A histidine sits in a loop just beyond a strand bearing a tyrosine and a phenylalanine, offering a partner both a ring to lean on and nitrogens for hydrogen bonding. It belongs to the target, a surface-adhesin protein E-like domain-containing protein from Acinetobacter, and the binder is a nanobody. Nothing here has been assayed: the structures and all effects on binding are a model's predictions.

Target sequence: MNNKFLIHCSVLFALSVPLSHGANWTAVSIKDDHSLYYDEESIKIVNGDTNLKQVWQKVIFRIDTENTRKNDYMLSLEYFNCEDGKRALKKLYIYNANRTLKYNFTHEKLKFEDIVPESFSEIVFKSVCLKA

Starting nanobody: QVQLQESGGGLVQPGGSLRLSCAASGFTVGDYVMSWVRQAPGEGREWVSSIDYGTDKTYYADSVKGRFTIARDNVKNTLYLLMDSLKSDDTAVYYCARFDPNSRRFSGSWGQGTQVTVSS

Computed backbone of the complex, before any changes:
């Protein structure tokens, strides 16, 4: 059967990718125990507030941890307040290596916290907030 | 200083009910995402349920959705898991855990937990 006669597969694929899927993951850290990336193309202003920006991040776990297995990965939507230099976690998804969802949550009320100097979050903050 | 103490487990028949408790000290449960995690013999830890801070929005693993209810009492600083329609597959040691926003992982004491055994 030609895949064009199975158009529903193409439509389902397009509808099942809600973010910039794999297009532009920039590595922040590659270590023996994990890799950290962010998606530069996902950076955008939140609710029209030019001081509040979002970005998708990805962590790939390279070893087993308390709640994750090797090659599990995490996607998180982070908010950065570019005025005061704080960050908050908005959404988190954890998948096993075969892309089965393990758990997720979305914070309805954000908790903004200081960005630790010289942390990986500071590298992402500079790209999100200070890059023209 | 952060301590979590689980209780309320036991032996029940399939279809039975239990209420698990997690007494917390050293922090306020209402300020954190709190979770229940379980571990069956010879297996890794499996996430069961979470409750968000502020709004008390709740989340459940597909395997327990509709049967389990997570709740918290901020006055007693205690997290609960109300378990209904228990199945043999629910047999495990249950732990409570606090979400660490910096590591993005759930941290528990991983001590004794509380044993739930479902058998006829």
């Amino acid at each position: 059967m030609n895949n064009k006669f199975l158009i529903h597969c193409s439509v389902l694929f397009a509808l099942s990718v809600p973010l910039s899927h794999g297009a532009n993951w920039t590595a922040v850290s590659i270590k023996d125990d994990h890799s950290l990336y962010y998606d530069e193309e996902s950076i955008k202003i939140v609710n029209g507030d030019t001081n509040l920006k979002q970005v998708w991040q990805k962590v790939i776990f390279r070893i087993d941890t308390e709640n994750t297995r090797k090659n599990d990965y995490m996607l998180s939507l982070e908010y950065f307040n570019c005025e005061d230099g704080k960050r908050a976690l908005k959404k988190l998804y954890i998948y096993n290596a075969n892309r089965t969802l393990k758990y997720n949550f979305t914070h309805e009320k954000l908790k903004f916290e200081d960005i630790v100097p010289e942390s990986f979050s500071e590298i992402v903050f500079k790209s999100v907030c200070l890059k023209a | 200083q952060v301590q979590l103490q689980e209780s309320g487990g036991g032996l029940v028949q399939p279809g039975g009910s239990l209420r698990l408790s997690c007494a917390a000290s050293g922090f306020t449960v209402g300020d954190y995402v709190m979770s229940w995690v379980r571990q069956a013999p010879g297996e890794g830890r499996e996430w069961v349920s979470s409750i968000d801070y502020g709004t008390d929005k709740t989340y459940y693993a597909d395997s327990v959705k509709g049967r389990f209810t997570i709740a918290r009492d901020n006055v007693k600083n205690t997290l609960y898991l109300l378990m209904d329609s228990l199945k043999s597959d629910d047999t495990a040691v249950y732990y409570c855990a606090r979400f660490d926003p910096n590591s993005r992982r759930f941290s528990g004491s991983w001590g004794q937990g509380t044993q739930v055994t479902v058998s006829s």

Numbering is sequential along each chain and follows no antibody scheme. At the start, that histidine, target His107, meets Asp52 and Tyr53 of the binder's CDR2. In CDR3, Phe99 rests on a hydrophobic patch and Arg104 pairs with target Glu78, while framework Trp47 lies against target Tyr103.

With the first change, P101S in CDR3, affinity for the target is predicted to increase. Proline only grazes target Arg87 and Glu113, whereas serine hydrogen-bonds to both. A small hydroxyl that can donate and accept plausibly suits these oppositely charged neighbours. Binder Arg104 also gains a hydrogen bond to target Gln57, and this mutant becomes the running best.

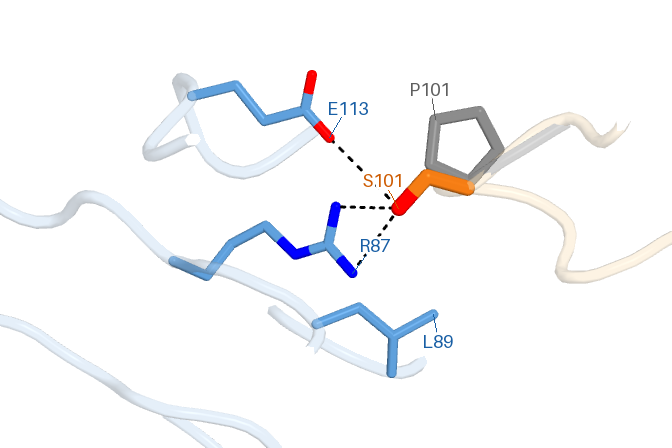
P101S, with the old side chain in gray, the new one in orange, and target Arg87, Leu89 and Glu113 in blue. The close-ups each come from a single predicted structure, whose polar contacts are dashed; the discussion ignores those that don't recur across predictions.

The S35M mutant, changed in CDR1, is predicted to bind more tightly than the running best. Serine has no lasting contact with the target, but methionine reaches target Tyr103, probably adding buried nonpolar surface. The change is kept, making P101S/S35M the running best.

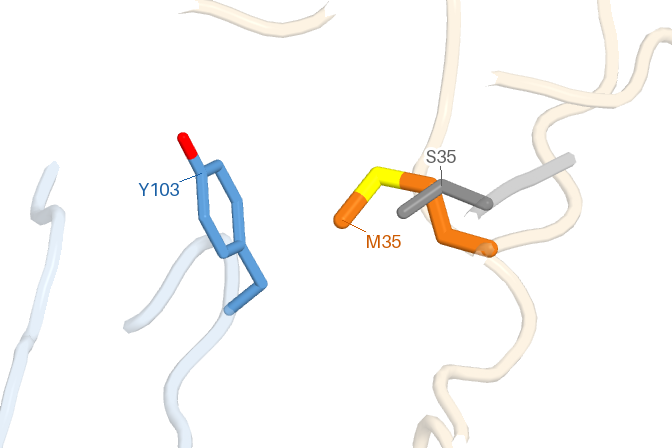
S35M beside target Tyr103.

In the model, D52S in CDR2 appears to compromise binding severely. Aspartate both hydrogen-bonds to target His107 and lies against it, a natural pairing of carboxylate and imidazole. The serine mutant cannot be placed reliably on the target, so loss of that pairing is only an inferred cause. Asp52 stays.

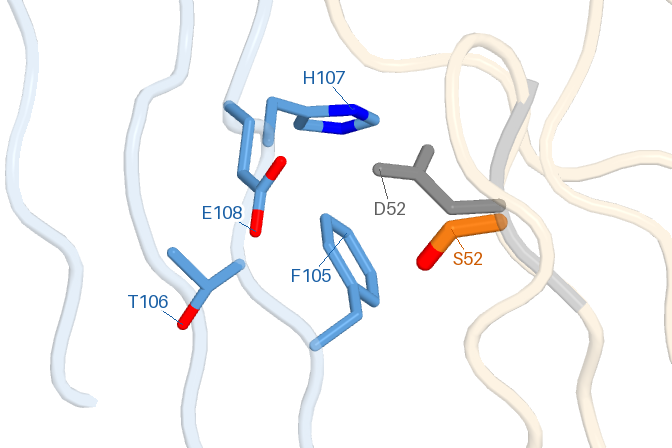
D52S with target Phe105, Thr106, His107 and Glu108.

Following F106L in CDR3, the complex is computed to be less stable. Phenylalanine touches target Asn67 and Tyr103 and makes a backbone hydrogen bond to the former. Leucine keeps only the packing against Asn67, suggesting that a branched aliphatic group spans this site less well than a flat ring. The change is dropped.

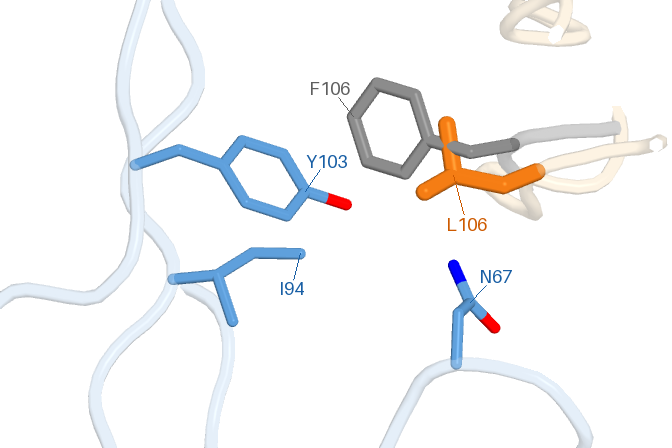
F106L among target Asn67, Ile94 and Tyr103.

With R104I in CDR3, affinity is expected to fall sharply. Arginine forms a salt bridge with target Glu78, hydrogen-bonds to target Gln57, Ser76 and Ser121, and rests against target Met74 and Leu92. Isoleucine trades all this for contact with target Phe120. The polar network apparently outweighs any repulsion from nearby target Arg87, and the arginine is retained.

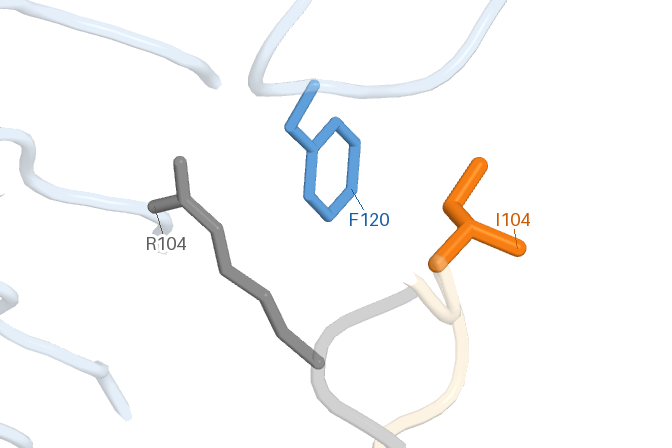
R104I near target Phe120, with the old binder laid onto the new pose.

The F99Y mutant is predicted to bind far less tightly than the running best. This CDR3 phenylalanine nestles against target Leu89, Leu92 and Phe105, and tyrosine yields no trustworthy complex. Its hydroxyl may find neither room nor a partner in so oily a patch. Phe99 remains.

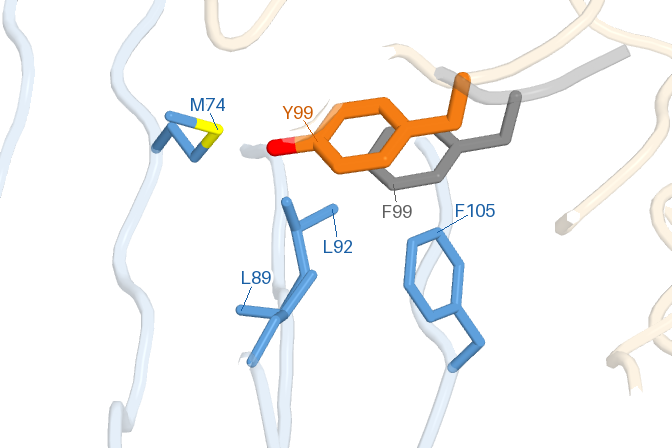
F99Y with target Met74, Leu89, Leu92 and Phe105.

By the calculation, S101Y appears to weaken binding greatly. Serine's hydrogen bonds to target Arg87 and Glu113 give way to an arrangement too uncertain to interpret. Tyrosine also has a hydroxyl, but carries it on a long, rigid ring that probably cannot occupy the same niche. Serine is kept.

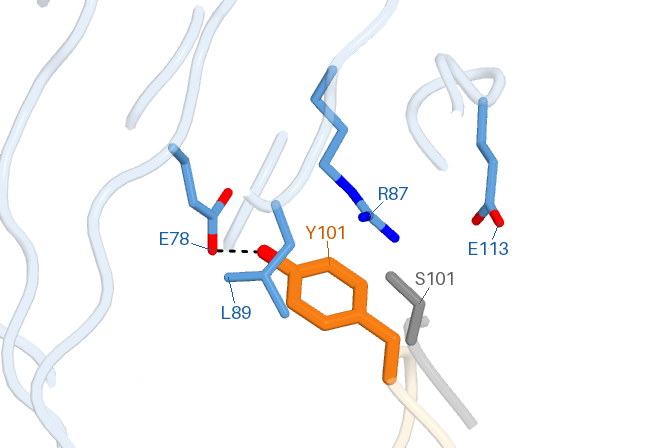
S101Y with target Glu78, Arg87, Leu89 and Glu113.

Following S101P, which restores the starting residue, the modelled complex is much less stable, and the change is rejected. Proline lacks the hydroxyl that serine offers target Arg87 and Glu113, a likely cost. The contacts do not explain why no dependable binding mode emerges when the starting design had one with the same proline.

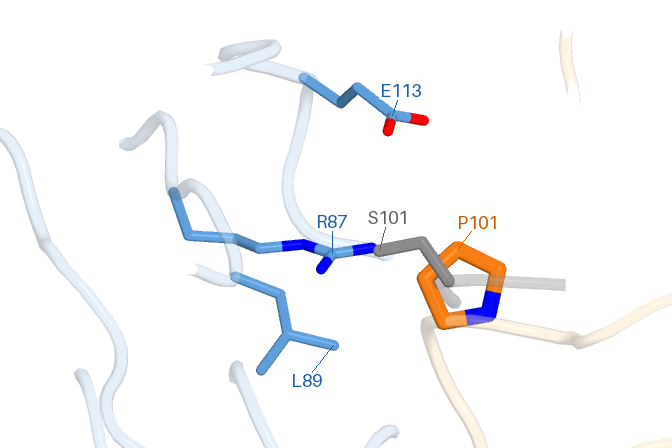
S101P with target Arg87, Leu89 and Glu113.

In the case of V33W in CDR1, predicted affinity drops steeply. Valine merely brushes target Phe105 and His107, while tryptophan presses on target Leu92, Tyr103 and Phe105. However, binder Phe106 loses its backbone hydrogen bond to target Asn67. The bulky indole may win its contacts by disturbing the fit of CDR3, and it is not carried forward.

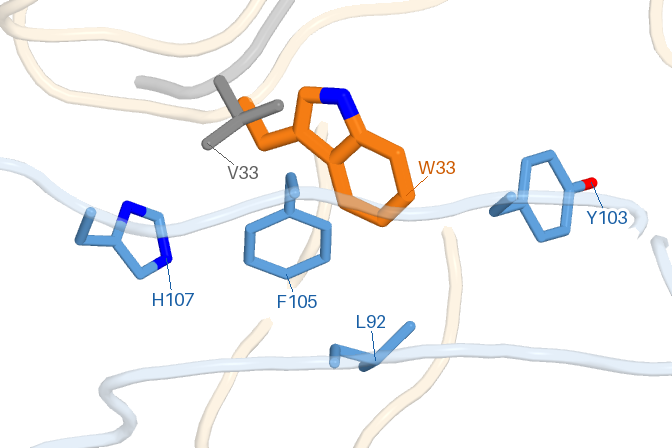
V33W with target Leu92, Tyr103, Phe105 and His107.

The R105N mutant, changed in CDR3, is expected to hold the target far more weakly than the running best. Arginine only skims target Thr65 and Asn67, and asparagine only skims target Phe120. Yet binder Ser101 loses its hydrogen bond to target Glu113, and binder Arg104 loses contact with target Gln57 and Met74. Arg105, which stays, may therefore help position its loop.

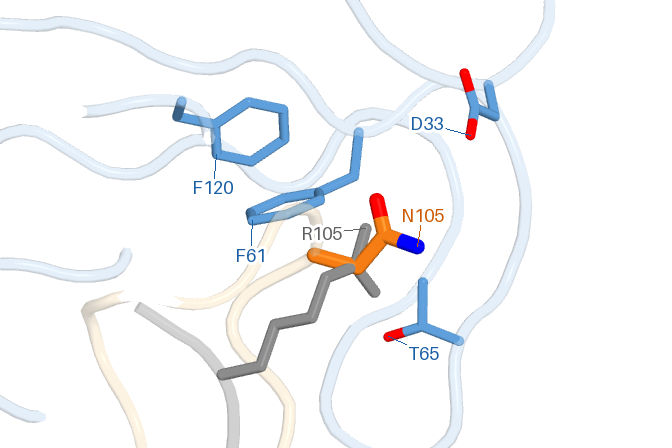
R105N with target Asp33, Phe61, Thr65 and Phe120, the old binder superimposed on the new pose.

In the model, F106M appears to compromise binding. Methionine preserves the backbone hydrogen bond to target Asn67 and the contact with target Tyr103, but no longer packs against Asn67. New contacts elsewhere, including a hydrogen bond from binder Asn102 to target Glu113, seem not to compensate. Phenylalanine stays, its likely advantage being that it covers both neighbours at once.

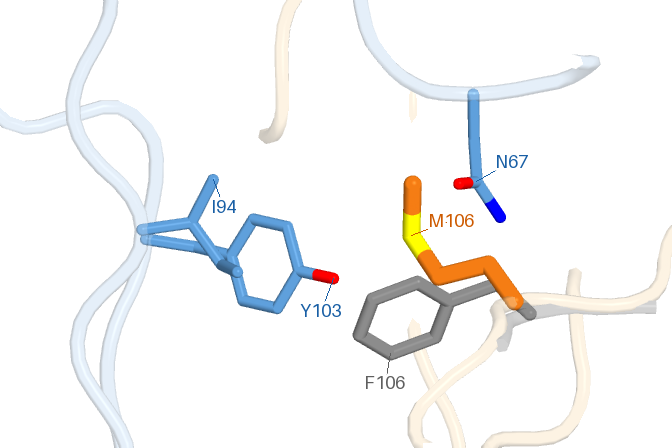
F106M among target Asn67, Ile94 and Tyr103.

Following R105H, the complex is predicted to be far less stable. Arginine's faint contacts with target Thr65 and Asn67 become faint contacts with target Phe61 and Phe120. Binder Ser101 and Arg104 lose the same interactions as with asparagine, strengthening the inference that this position acts through the loop around it. The running best is unchanged.

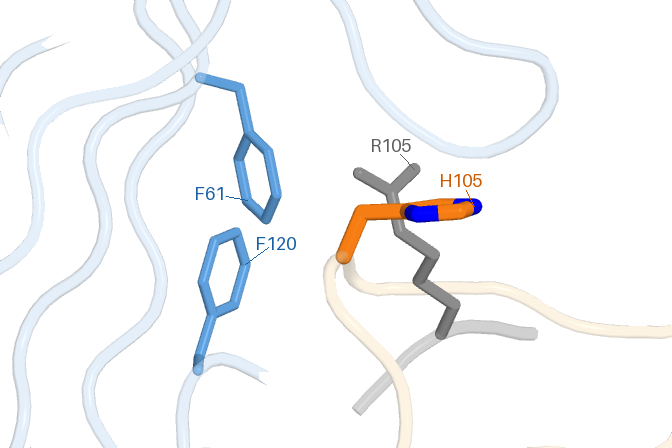
R105H with target Phe61 and Phe120, the old binder superimposed on the new pose.

With F106T, computed affinity decreases greatly, and the mutant finds no convincing position on the target. Short, polar threonine presumably cannot stretch between target Asn67 and Tyr103 as the ring does. It is discarded.

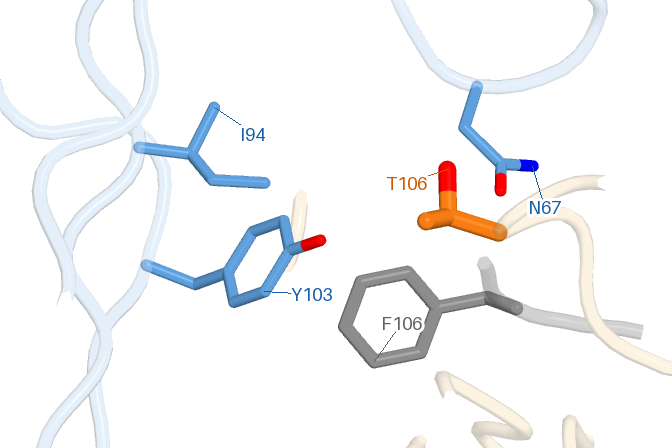
F106T with target Asn67, Ile94 and Tyr103, the mutant laid onto the earlier design's pose.

The D52G mutant is modelled as binding less tightly than the running best. Glycine makes no persistent target contact, so aspartate's hydrogen bond and packing with target His107 disappear, the probable source of the penalty. The contacts leave unexplained why glycine costs less than serine. Asp52 again stays.

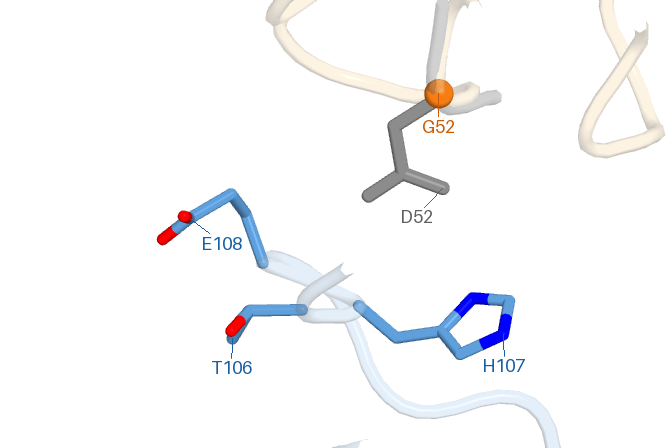
D52G with target Thr106, His107 and Glu108.

By the calculation, V33M appears to boost binding. Where valine scarcely reaches target Phe105 and His107, methionine settles against both, although binder Thr55 loses its contact with target Glu108. A slender, flexible chain seems to fill this gap without the disruption that accompanies tryptophan. The change joins the running best.

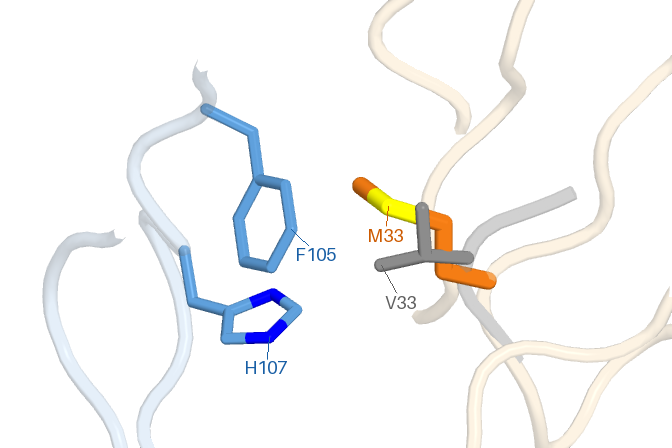
V33M beside target Phe105 and His107.

Following S101P on this new background, the complex is predicted to be much less stable. Here serine makes two hydrogen bonds with target Arg87, and proline retains only the backbone one. This again points to the value of the hydroxyl, and serine remains.

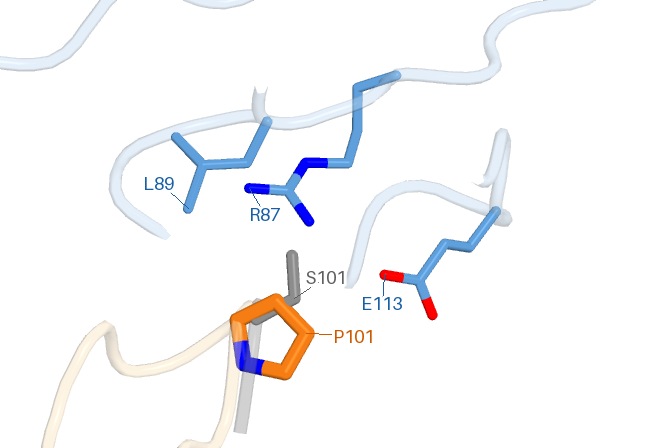
S101P in the Met33 binder, with target Arg87, Leu89 and Glu113.

The best design overall is V33M/S35M/P101S, which has a confidently modelled interface and is predicted to bind far better than the start.

Final sequence: QVQLQESGGGLVQPGGSLRLSCAASGFTVGDYMMMWVRQAPGEGREWVSSIDYGTDKTYYADSVKGRFTIARDNVKNTLYLLMDSLKSDDTAVYYCARFDSNSRRFSGSWGQGTQVTVSS

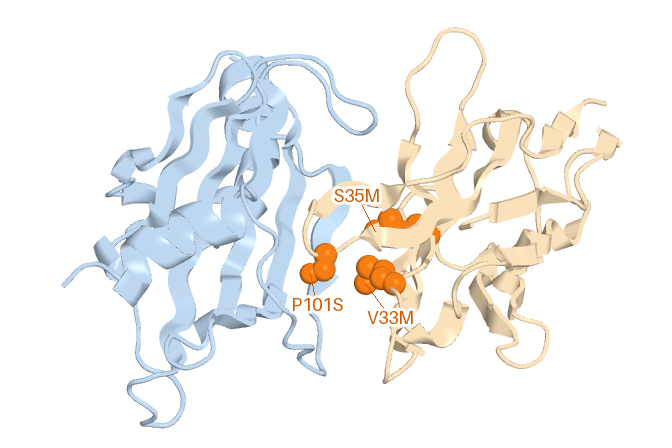
The whole final complex, with the target pale blue, the binder pale orange, and the side chains of V33M/S35M/P101S as orange spheres.

For this target, the predictions favor a binder whose CDR3 combines close nonpolar fit with specific polar pairing. That means phenylalanine at 99 for target Leu89, Leu92 and Phe105, phenylalanine at 106 across target Asn67 and Tyr103, a small hydroxyl at 101 beside target Arg87, and arginine at 104 for the network around target Glu78. Arginine is also preferred at 105, despite making little direct contact.

Outside CDR3, they favor aspartate at 52 for target His107, and methionines at 33 and 35 facing the target's aromatic strand, although Met35 shows no steady contact in the final complex. They disfavor large rings at 33 and 101, proline at 101, a hydroxyl on the ring at 99, nonaromatic replacements at 106, and shorter side chains at 52, 104 and 105.